# Reading the interface of a minibinder against a putative tagatose 6-phosphate kinase

The target is a putative tagatose 6-phosphate kinase from bacteria.

Target sequence: MKHLTEMVRQHKAGKTNGIYAVCSAHPLVLEAAIRYTSANQTPLLIEATSNQVDQFGGYTGMTPADFRGFVCQLADSLNFPQDALILGGDHLGPNRWQNLPAAQAMANADDLIKSYVAAGFKKSTLIAACPVRTIRFP

Starting binder sequence: PVYGGKMTEKELKELVEKAKKNGFLKVPVNPDDADEIIDQFMEKHPEVFVIAFKKSKTLSIIPYETFDN

Both the structures and the direction in which binding moves with each variant are computational predictions, and no measurement has confirmed them.

## Around the first loop and the rim

Which direction does binding move with two edits made together, alanine in place of Gly23 and arginine in place of Met42? Upward, according to the prediction, and by a clear margin, so both edits carry forward into the working design. Gly23 sits in a binder loop at the rim of the interface, where it only grazes the target's Tyr59, and alanine does much the same. Position 42 lies on the binder's second helix and has no steady contact with the target before or after. Alanine adds a small methyl group and arginine adds a positive charge, but the contacts do not show why the pair helps, or which edit matters.

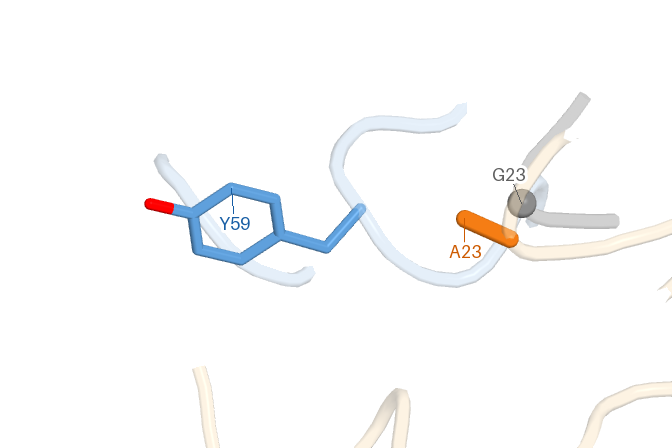
Alanine in place of the binder's Gly23, near the target's Tyr59, with the old side chain in gray, the new one in orange and the target in blue. In every panel, a dashed line is a polar contact in that particular model; a bond that most other predictions lack is treated as absent in the text.

Now take valine in place of Thr58 on the third strand, together with leucine in place of Asp68 near the end of the chain. Is the predicted binding tighter, looser or the same? Tighter, again plainly so, and both edits join the working design. Thr58 makes no steady contact with the target, and neither does valine. Asp68 lies at the edge, just reaching the target's His26, and leucine reaches no further. Elsewhere, the binder's Lys26 now also rests against the target's Gly61. The edits swap a polar and a charged side chain for greasy ones, yet the direct contacts hardly change, so the source of the gain stays open.

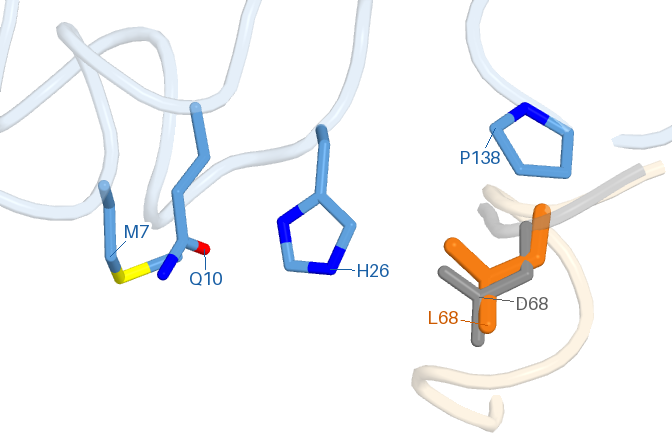
Leucine in place of the binder's Asp68, with the target's Met7, Gln10, His26 and Pro138.

## The aromatic side chains

Does putting alanine in place of Phe24 and tryptophan in place of Phe67 compromise recognition of the target? Yes, the model expects recognition to be severely compromised, and the working design stays as it is. Both phenylalanines sit in binder loops. Phe24 covers the target's Tyr59, Thr60 and Gly61. Phe67 nestles against Ala25, His26, Pro27 and Thr60, while its backbone hydrogen-bonds to Gln52. With both edits in place, the model cannot settle on a reliable arrangement, so there are no new contacts to read. Alanine is far smaller than phenylalanine and tryptophan is larger, so a poor fit at either site could be responsible; the pair does not say which.

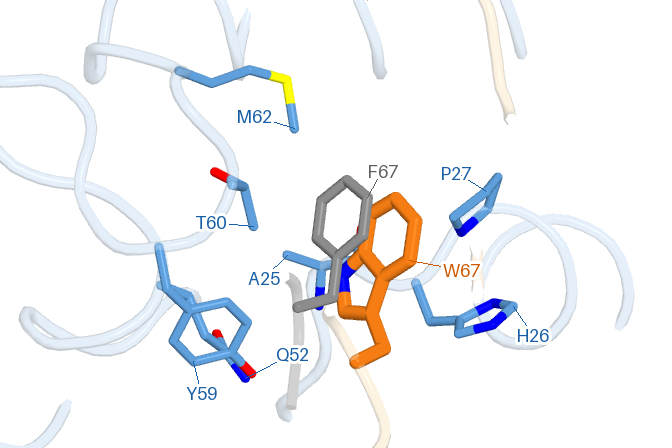
Tryptophan in place of the binder's Phe67, with the target's Ala25, His26, Pro27, Gln52, Tyr59, Thr60 and Met62.

Phe53 is also aromatic and also in a loop, but its neighbors on the target are Asp66 and Phe70, one charged and one greasy. Which direction does binding move with serine in place of Phe53? Upward, by prediction, and clearly; this single edit is kept. Serine lies against the target's Gln73 and Asp76 and hydrogen-bonds to Asp76. The binder also settles into a shifted pose. Its Phe24 trades Thr60 for Met62 and Asp66, and its Phe49 gains Leu28, while Lys26 gives up its contact with Gly61 and a hydrogen bond to that residue's backbone. A likely reason for the gain is that a small polar side chain suits the polar Gln73 and Asp76 better than a bulky greasy one.

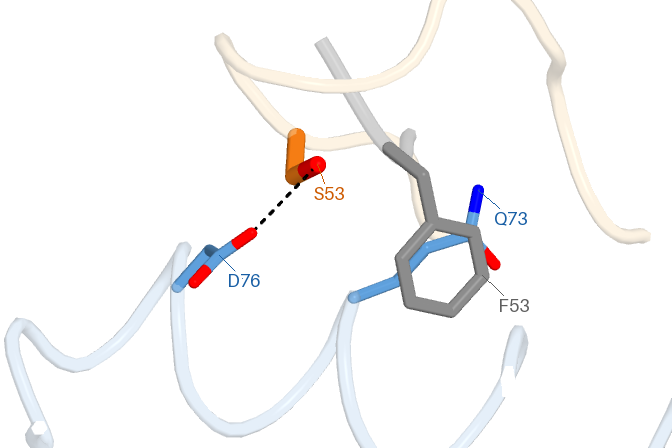
Serine in place of the binder's Phe53, with the old binder laid onto the new pose and the target's Gln73 and Asp76 shown.

The next variant puts asparagine in place of Ala23 and tryptophan in place of Phe49. Tighter, looser or the same? Much looser, the model predicts, and neither edit is kept. In the working design, Ala23 touches the target's Thr60, whereas asparagine hydrogen-bonds to the backbone of Tyr59. Phe49, on the second strand, lies among Pro27, Leu28, Phe70 and Leu74. Tryptophan keeps three of these neighbors but loses Leu28. Nearby, the binder's Ile51 loses Phe70 and its Ile62 loses Met62, while Thr66 moves from Tyr59 to Thr60. Tryptophan's extra bulk may disturb this greasy cluster, though the asparagine edit could share the blame.

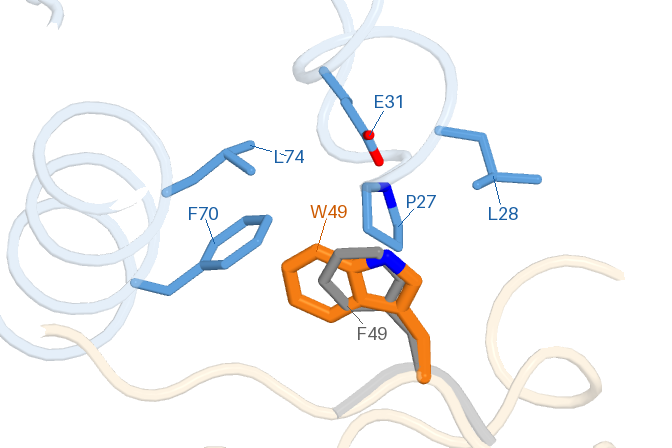
Tryptophan in place of the binder's Phe49, with the target's Pro27, Leu28, Glu31, Phe70 and Leu74.

Does glutamine in place of Asn22 compromise recognition of the target? No, recognition is predicted to be essentially unaffected, and the working design keeps its asparagine. Asn22 is on the binder's first helix, where it comes only marginally near the target's Gly61. Glutamine carries the same amide group on a slightly longer side chain and comes no closer. With so little contact to gain or lose, a flat result is unsurprising.

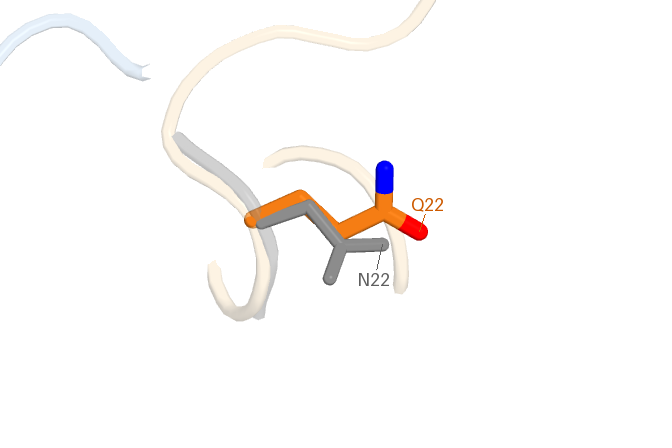
Glutamine in place of the binder's Asn22, where no target residue is close enough to be drawn.

Return to Phe24, which now lies against the target's Gly61, Met62 and Asp66. Which direction does binding move with tryptophan in its place, combined with phenylalanine in place of Ile51? Sharply downward, by prediction, and the working design is unchanged. Ile51 sits on the second strand against Phe70, Gln73 and Leu74. The model finds no dependable pose for this variant, so its contacts cannot be compared. Both edits keep a greasy side chain but make it larger, which suggests that at least one of these sites has little room to spare.

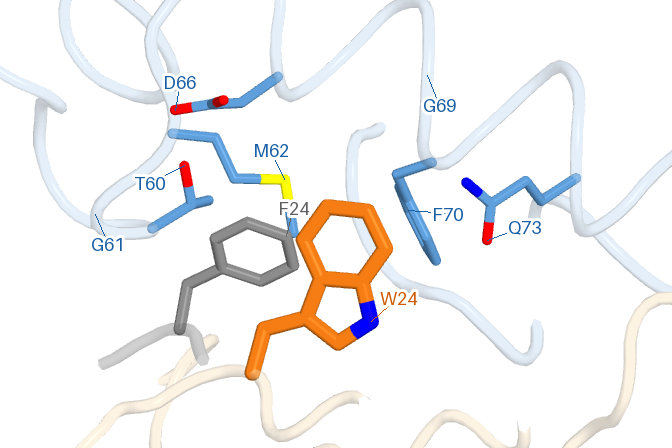
Tryptophan in place of the binder's Phe24, with the target's Thr60, Gly61, Met62, Asp66, Gly69, Phe70 and Gln73.

Give a verdict on tyrosine in place of Ala23 with glutamine in place of Ser53: tighter, looser or the same? Looser by a wide margin, as modelled, and both edits are dropped. Tyrosine lies against the target's Tyr59 where alanine touched Thr60. Glutamine loses serine's contacts with Gln73 and Asp76, hydrogen bond included, and hydrogen-bonds to the backbone of Asp66 instead. The pose shifts too. Phe24 returns to Thr60 and leaves Met62 and Asp66, Phe49 loses Leu28, and Lys26 regains Gly61. Glutamine is polar like serine but longer, so size may matter at position 53 as well as polarity; the tyrosine edit clouds that reading.

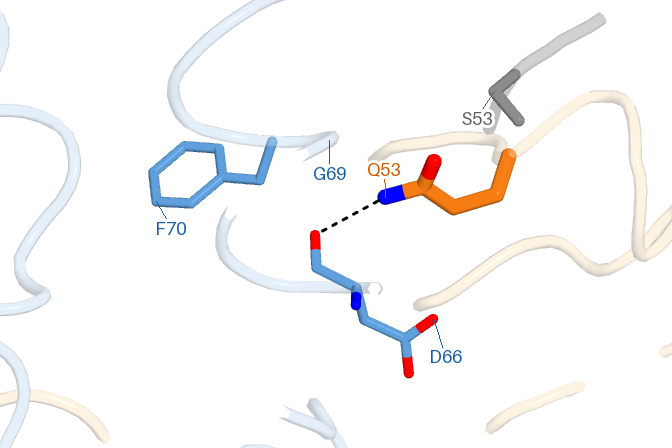
Glutamine in place of the binder's Ser53, with the old binder laid onto the new pose and the target's Asp66, Gly69 and Phe70 shown.

## The charged strand and its neighbors

Lys26, on the binder's first strand, forms a salt bridge with the target's Asp66. Does methionine in place of Lys26, together with methionine in place of Ile62, compromise recognition of the target? Yes, recognition is predicted to be compromised, plainly though not drastically, and neither edit stays. Methionine at position 26 has no charge and only grazes Asp66. On the third strand, Ile62 touches the target's Pro27, Met62 and Phe70, and methionine there loses Pro27. The binder's Phe67 also loses Tyr59. The missing salt bridge is a reasonable suspect, but the edits are not separated here.

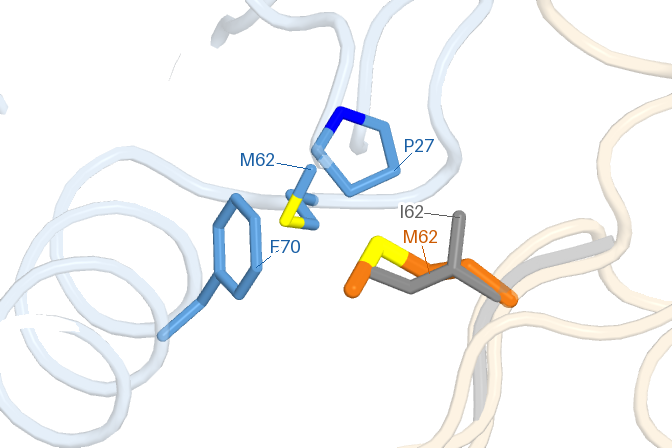
Methionine in place of the binder's Ile62, with the target's Pro27, Met62 and Phe70.

Which direction does binding move with arginine in place of Tyr64? Far downward, the model says, so tyrosine remains. Tyr64 is in a loop near the end of the third strand, resting on the target's His26 and Leu28. With arginine, no trustworthy pose emerges. This edit stands alone, so the predicted loss belongs to it. The probable reason is that a charged, flexible side chain is a poor replacement for an aromatic one beside greasy Leu28.

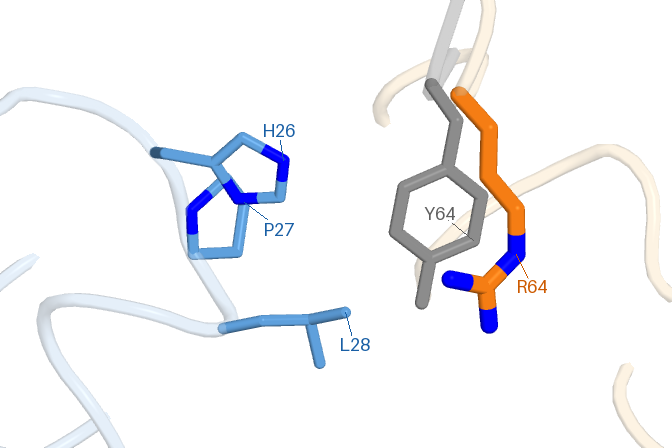
Arginine in place of the binder's Tyr64, with the target's His26, Pro27 and Leu28.

If tryptophan is too large for position 49, perhaps something smaller fits. Consider leucine in place of Phe49, with threonine in place of Ala23. Tighter, looser or the same? Much looser, by prediction, and the working design stands. Phe49 touches the target's Pro27, Leu28, Phe70 and Leu74, and Ala23 touches Thr60. The model gives no reliable pose with the new pair. Leucine is greasy but has no aromatic ring, so greasiness alone may not be enough at position 49, although threonine at position 23 might also contribute.

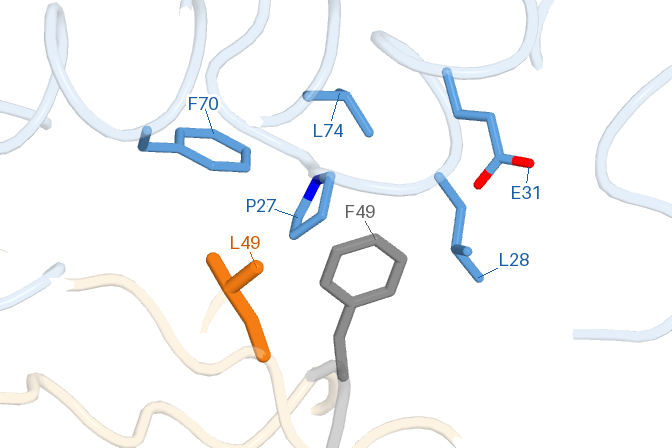
Leucine in place of the binder's Phe49, with the target's Pro27, Leu28, Glu31, Phe70 and Leu74.

Does threonine in place of Ile51, along with leucine in place of Phe67, compromise recognition of the target? Yes, and the predicted damage is large; neither edit is carried forward. Ile51 sits against the target's Phe70, Gln73 and Leu74. Phe67 reaches Ala25, His26, Pro27, Tyr59 and Thr60, the broadest set of neighbors in the working design. Again the variant yields no pose worth trusting. Threonine is more polar than isoleucine and leucine lacks phenylalanine's ring, so both edits plausibly weaken greasy contacts, in shares that cannot be told apart.

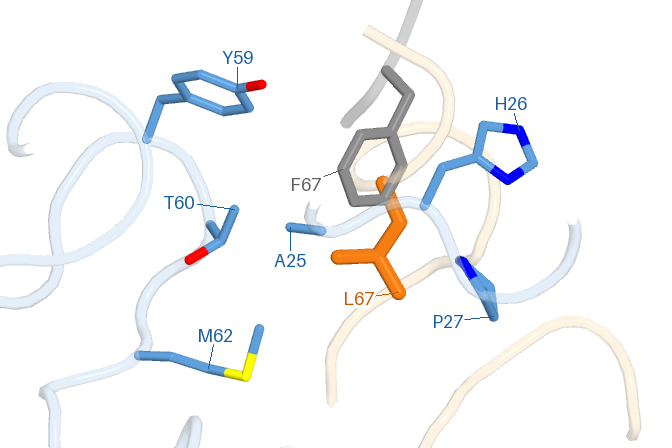
Leucine in place of the binder's Phe67, with the target's Ala25, His26, Pro27, Tyr59, Thr60 and Met62.

Which direction does binding move with isoleucine in place of Lys26, and nothing else changed? Steeply downward, as predicted, so lysine stays. The model loses its confident placement of the binder altogether. Isoleucine cannot form a salt bridge with the target's Asp66, and leaving that negative charge unanswered is the likely cost.

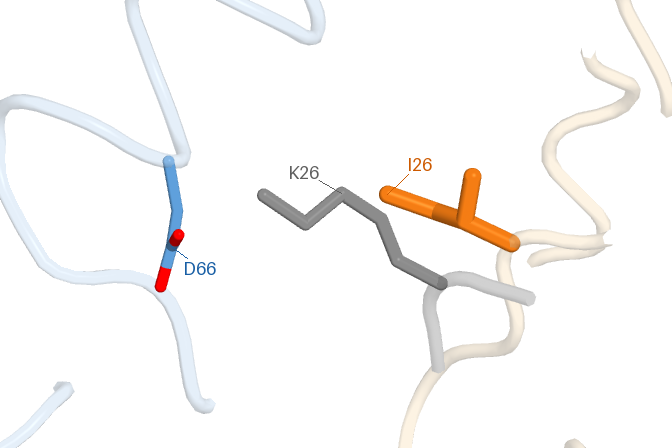
Isoleucine in place of the binder's Lys26, with the target's Asp66.

## The polar patch beside the greasy strand

Give a verdict on histidine in place of Ile51 with proline in place of Ser56: tighter, looser or the same? Far looser, the prediction says, and both edits are set aside. Histidine keeps the target's Phe70 but loses Gln73 and Leu74. Ser56, in a loop, hydrogen-bonds to Gln73, and proline makes no steady contact. The pose shifts as well: Phe24 leaves Met62 and Asp66 for Thr60, Phe49 loses Leu28, Ile62 gains Thr60, and Lys26 hydrogen-bonds to the backbone of Gly61. Proline has no hydroxyl to replace serine's, which may account for part of the loss, with histidine's polarity another candidate.

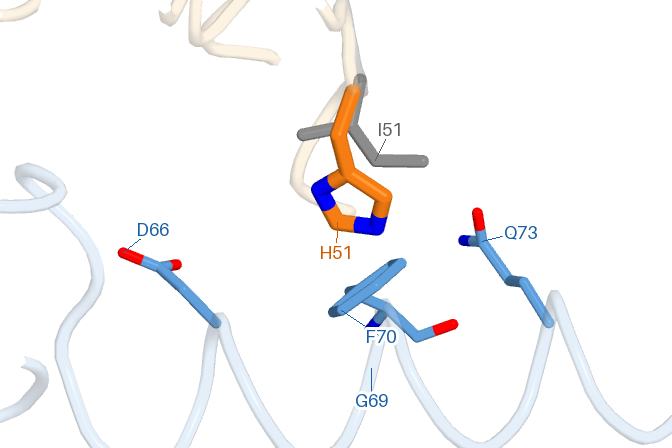
Histidine in place of the binder's Ile51, with the old binder laid onto the new pose and the target's Asp66, Gly69, Phe70 and Gln73 shown.

Does proline in place of Ser60 compromise recognition of the target? Yes, recognition is expected to suffer badly, and serine is retained. Ser60 is on the third strand and hydrogen-bonds to the target's Gln73. Proline still touches Gln73 and adds Phe70, but the hydrogen bond is gone. Since this is a single edit, it suggests that extra greasy contact does not make up for losing serine here.

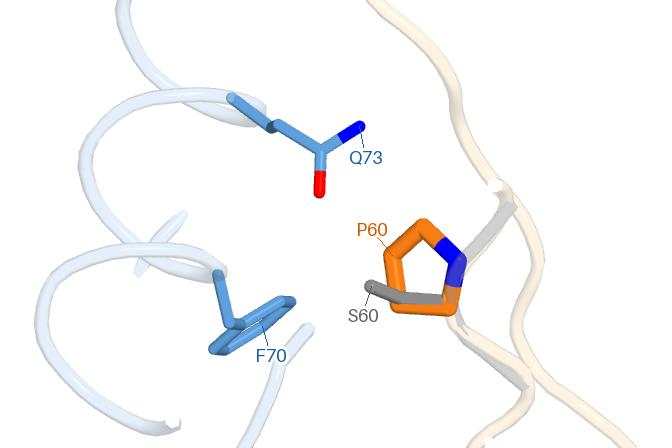
Proline in place of the binder's Ser60, with the target's Phe70 and Gln73.

Arginine is positively charged, just as lysine is. Which direction does binding move with arginine in place of Lys26? Strongly downward, by prediction, and lysine holds its place. Arginine merely brushes the target's Asp66 and Gln73, without the salt bridge. Around it, Ile62 loses Pro27 and Thr66 gains Thr60. A positive charge is evidently not sufficient in the model; arginine's larger head group may fit less well beside Asp66.

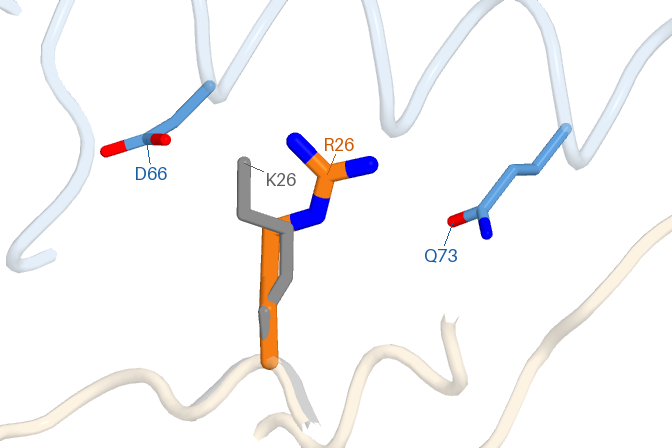
Arginine in place of the binder's Lys26, with the target's Asp66 and Gln73.

Proline in place of Ser53 and threonine in place of Ser56 alter two loop serines at once. Tighter, looser or the same? Much looser, according to the model, and both serines stay. Ser53's hydrogen bond to the target's Asp76 and Ser56's to Gln73 both vanish, and neither new side chain finds a steady contact. The pose shifts, with Phe24 losing Met62 and Asp66, and Phe49 losing Leu28. Proline cannot replace serine's hydroxyl. Threonine does have one, so its added bulk may be the difficulty, if that edit matters at all.

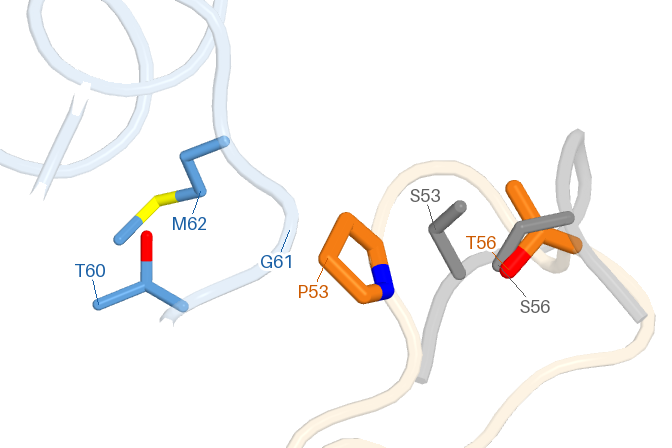
Proline in place of the binder's Ser53 and threonine in place of Ser56, with the old binder laid onto the new pose and the target's Thr60, Gly61 and Met62 shown.

Does leucine in place of Phe24, with alanine in place of Ser60, compromise recognition of the target? Yes, severely, in the model's estimate, and the working design does not change. Phe24 gives up its aromatic ring, and Ser60 gives up the hydroxyl behind its hydrogen bond to the target's Gln73. No confident arrangement survives to show what replaces them. Either loss could plausibly hurt, and the pair leaves them entangled.

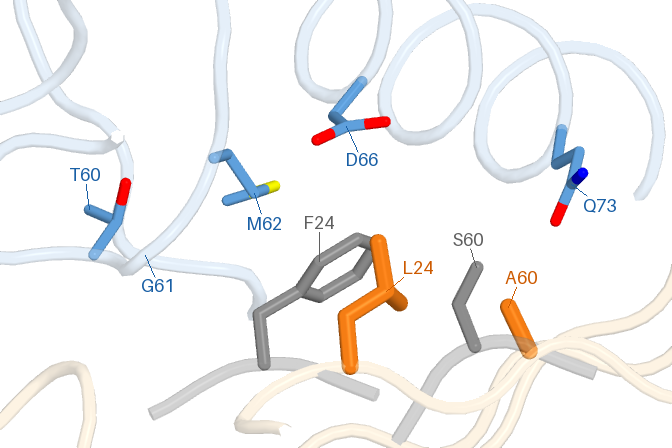
Leucine in place of the binder's Phe24 and alanine in place of Ser60, with the target's Thr60, Gly61, Met62, Asp66 and Gln73.

## The design that results

The best design overall is the working design formed when serine replaced Phe53. It also carries Ala23, Arg42, Val58 and Leu68, and its predicted binding is far stronger than the starting design's.

Final binder sequence: PVYGGKMTEKELKELVEKAKKNAFLKVPVNPDDADEIIDQFREKHPEVFVIASKKSKVLSIIPYETFLN

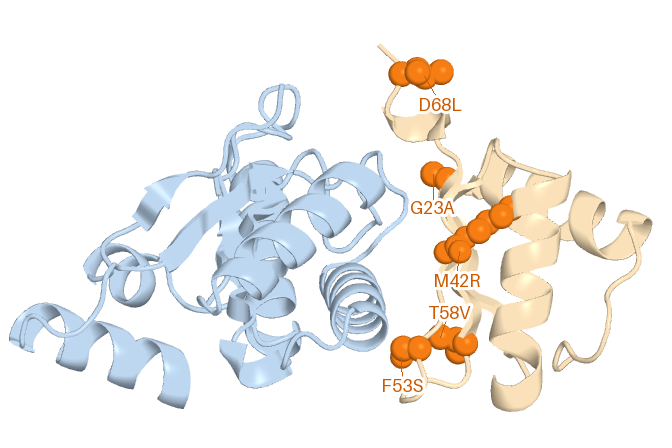
The whole final complex, with the target in pale blue, the binder in pale orange and the side chains that differ from the start as orange spheres.

## What this target wants from a binder

The predictions favor a greasy, largely aromatic core with a few precise polar contacts beside it. Phe24, Phe49 and Phe67 meet the target's surface from Ala25 to Leu28, from Tyr59 to Met62, and around Asp66, Phe70 and Leu74. Larger tryptophan and smaller leucine both accompany large predicted losses at all three positions, though always alongside a second edit. Tyr64 is clearer: arginine alone is predicted to be very harmful there. At position 51, isoleucine is favored over phenylalanine, threonine and histidine, again only in paired tests.

The polar needs are just as specific. Lys26 should stay lysine, facing Asp66; isoleucine and arginine each fail on their own in the model. Serine at position 53 suits Gln73 and Asp76 better than phenylalanine does, and glutamine or proline there comes with a loss in paired variants. Ser60, which bonds to Gln73, should not become proline, and Ser56 looks worth keeping, with less certainty. Position 23 favors small alanine, since asparagine, tyrosine and threonine all appear in much weaker pairs, while position 22 tolerates glutamine.

What to avoid, then, is resizing the aromatic side chains, placing a charge at position 64, or trading the lysine and serines for side chains that lose their polar partners. The gains that came with Arg42, Val58 and Leu68 are worth keeping, but the contacts do not explain them, so they make poor general rules.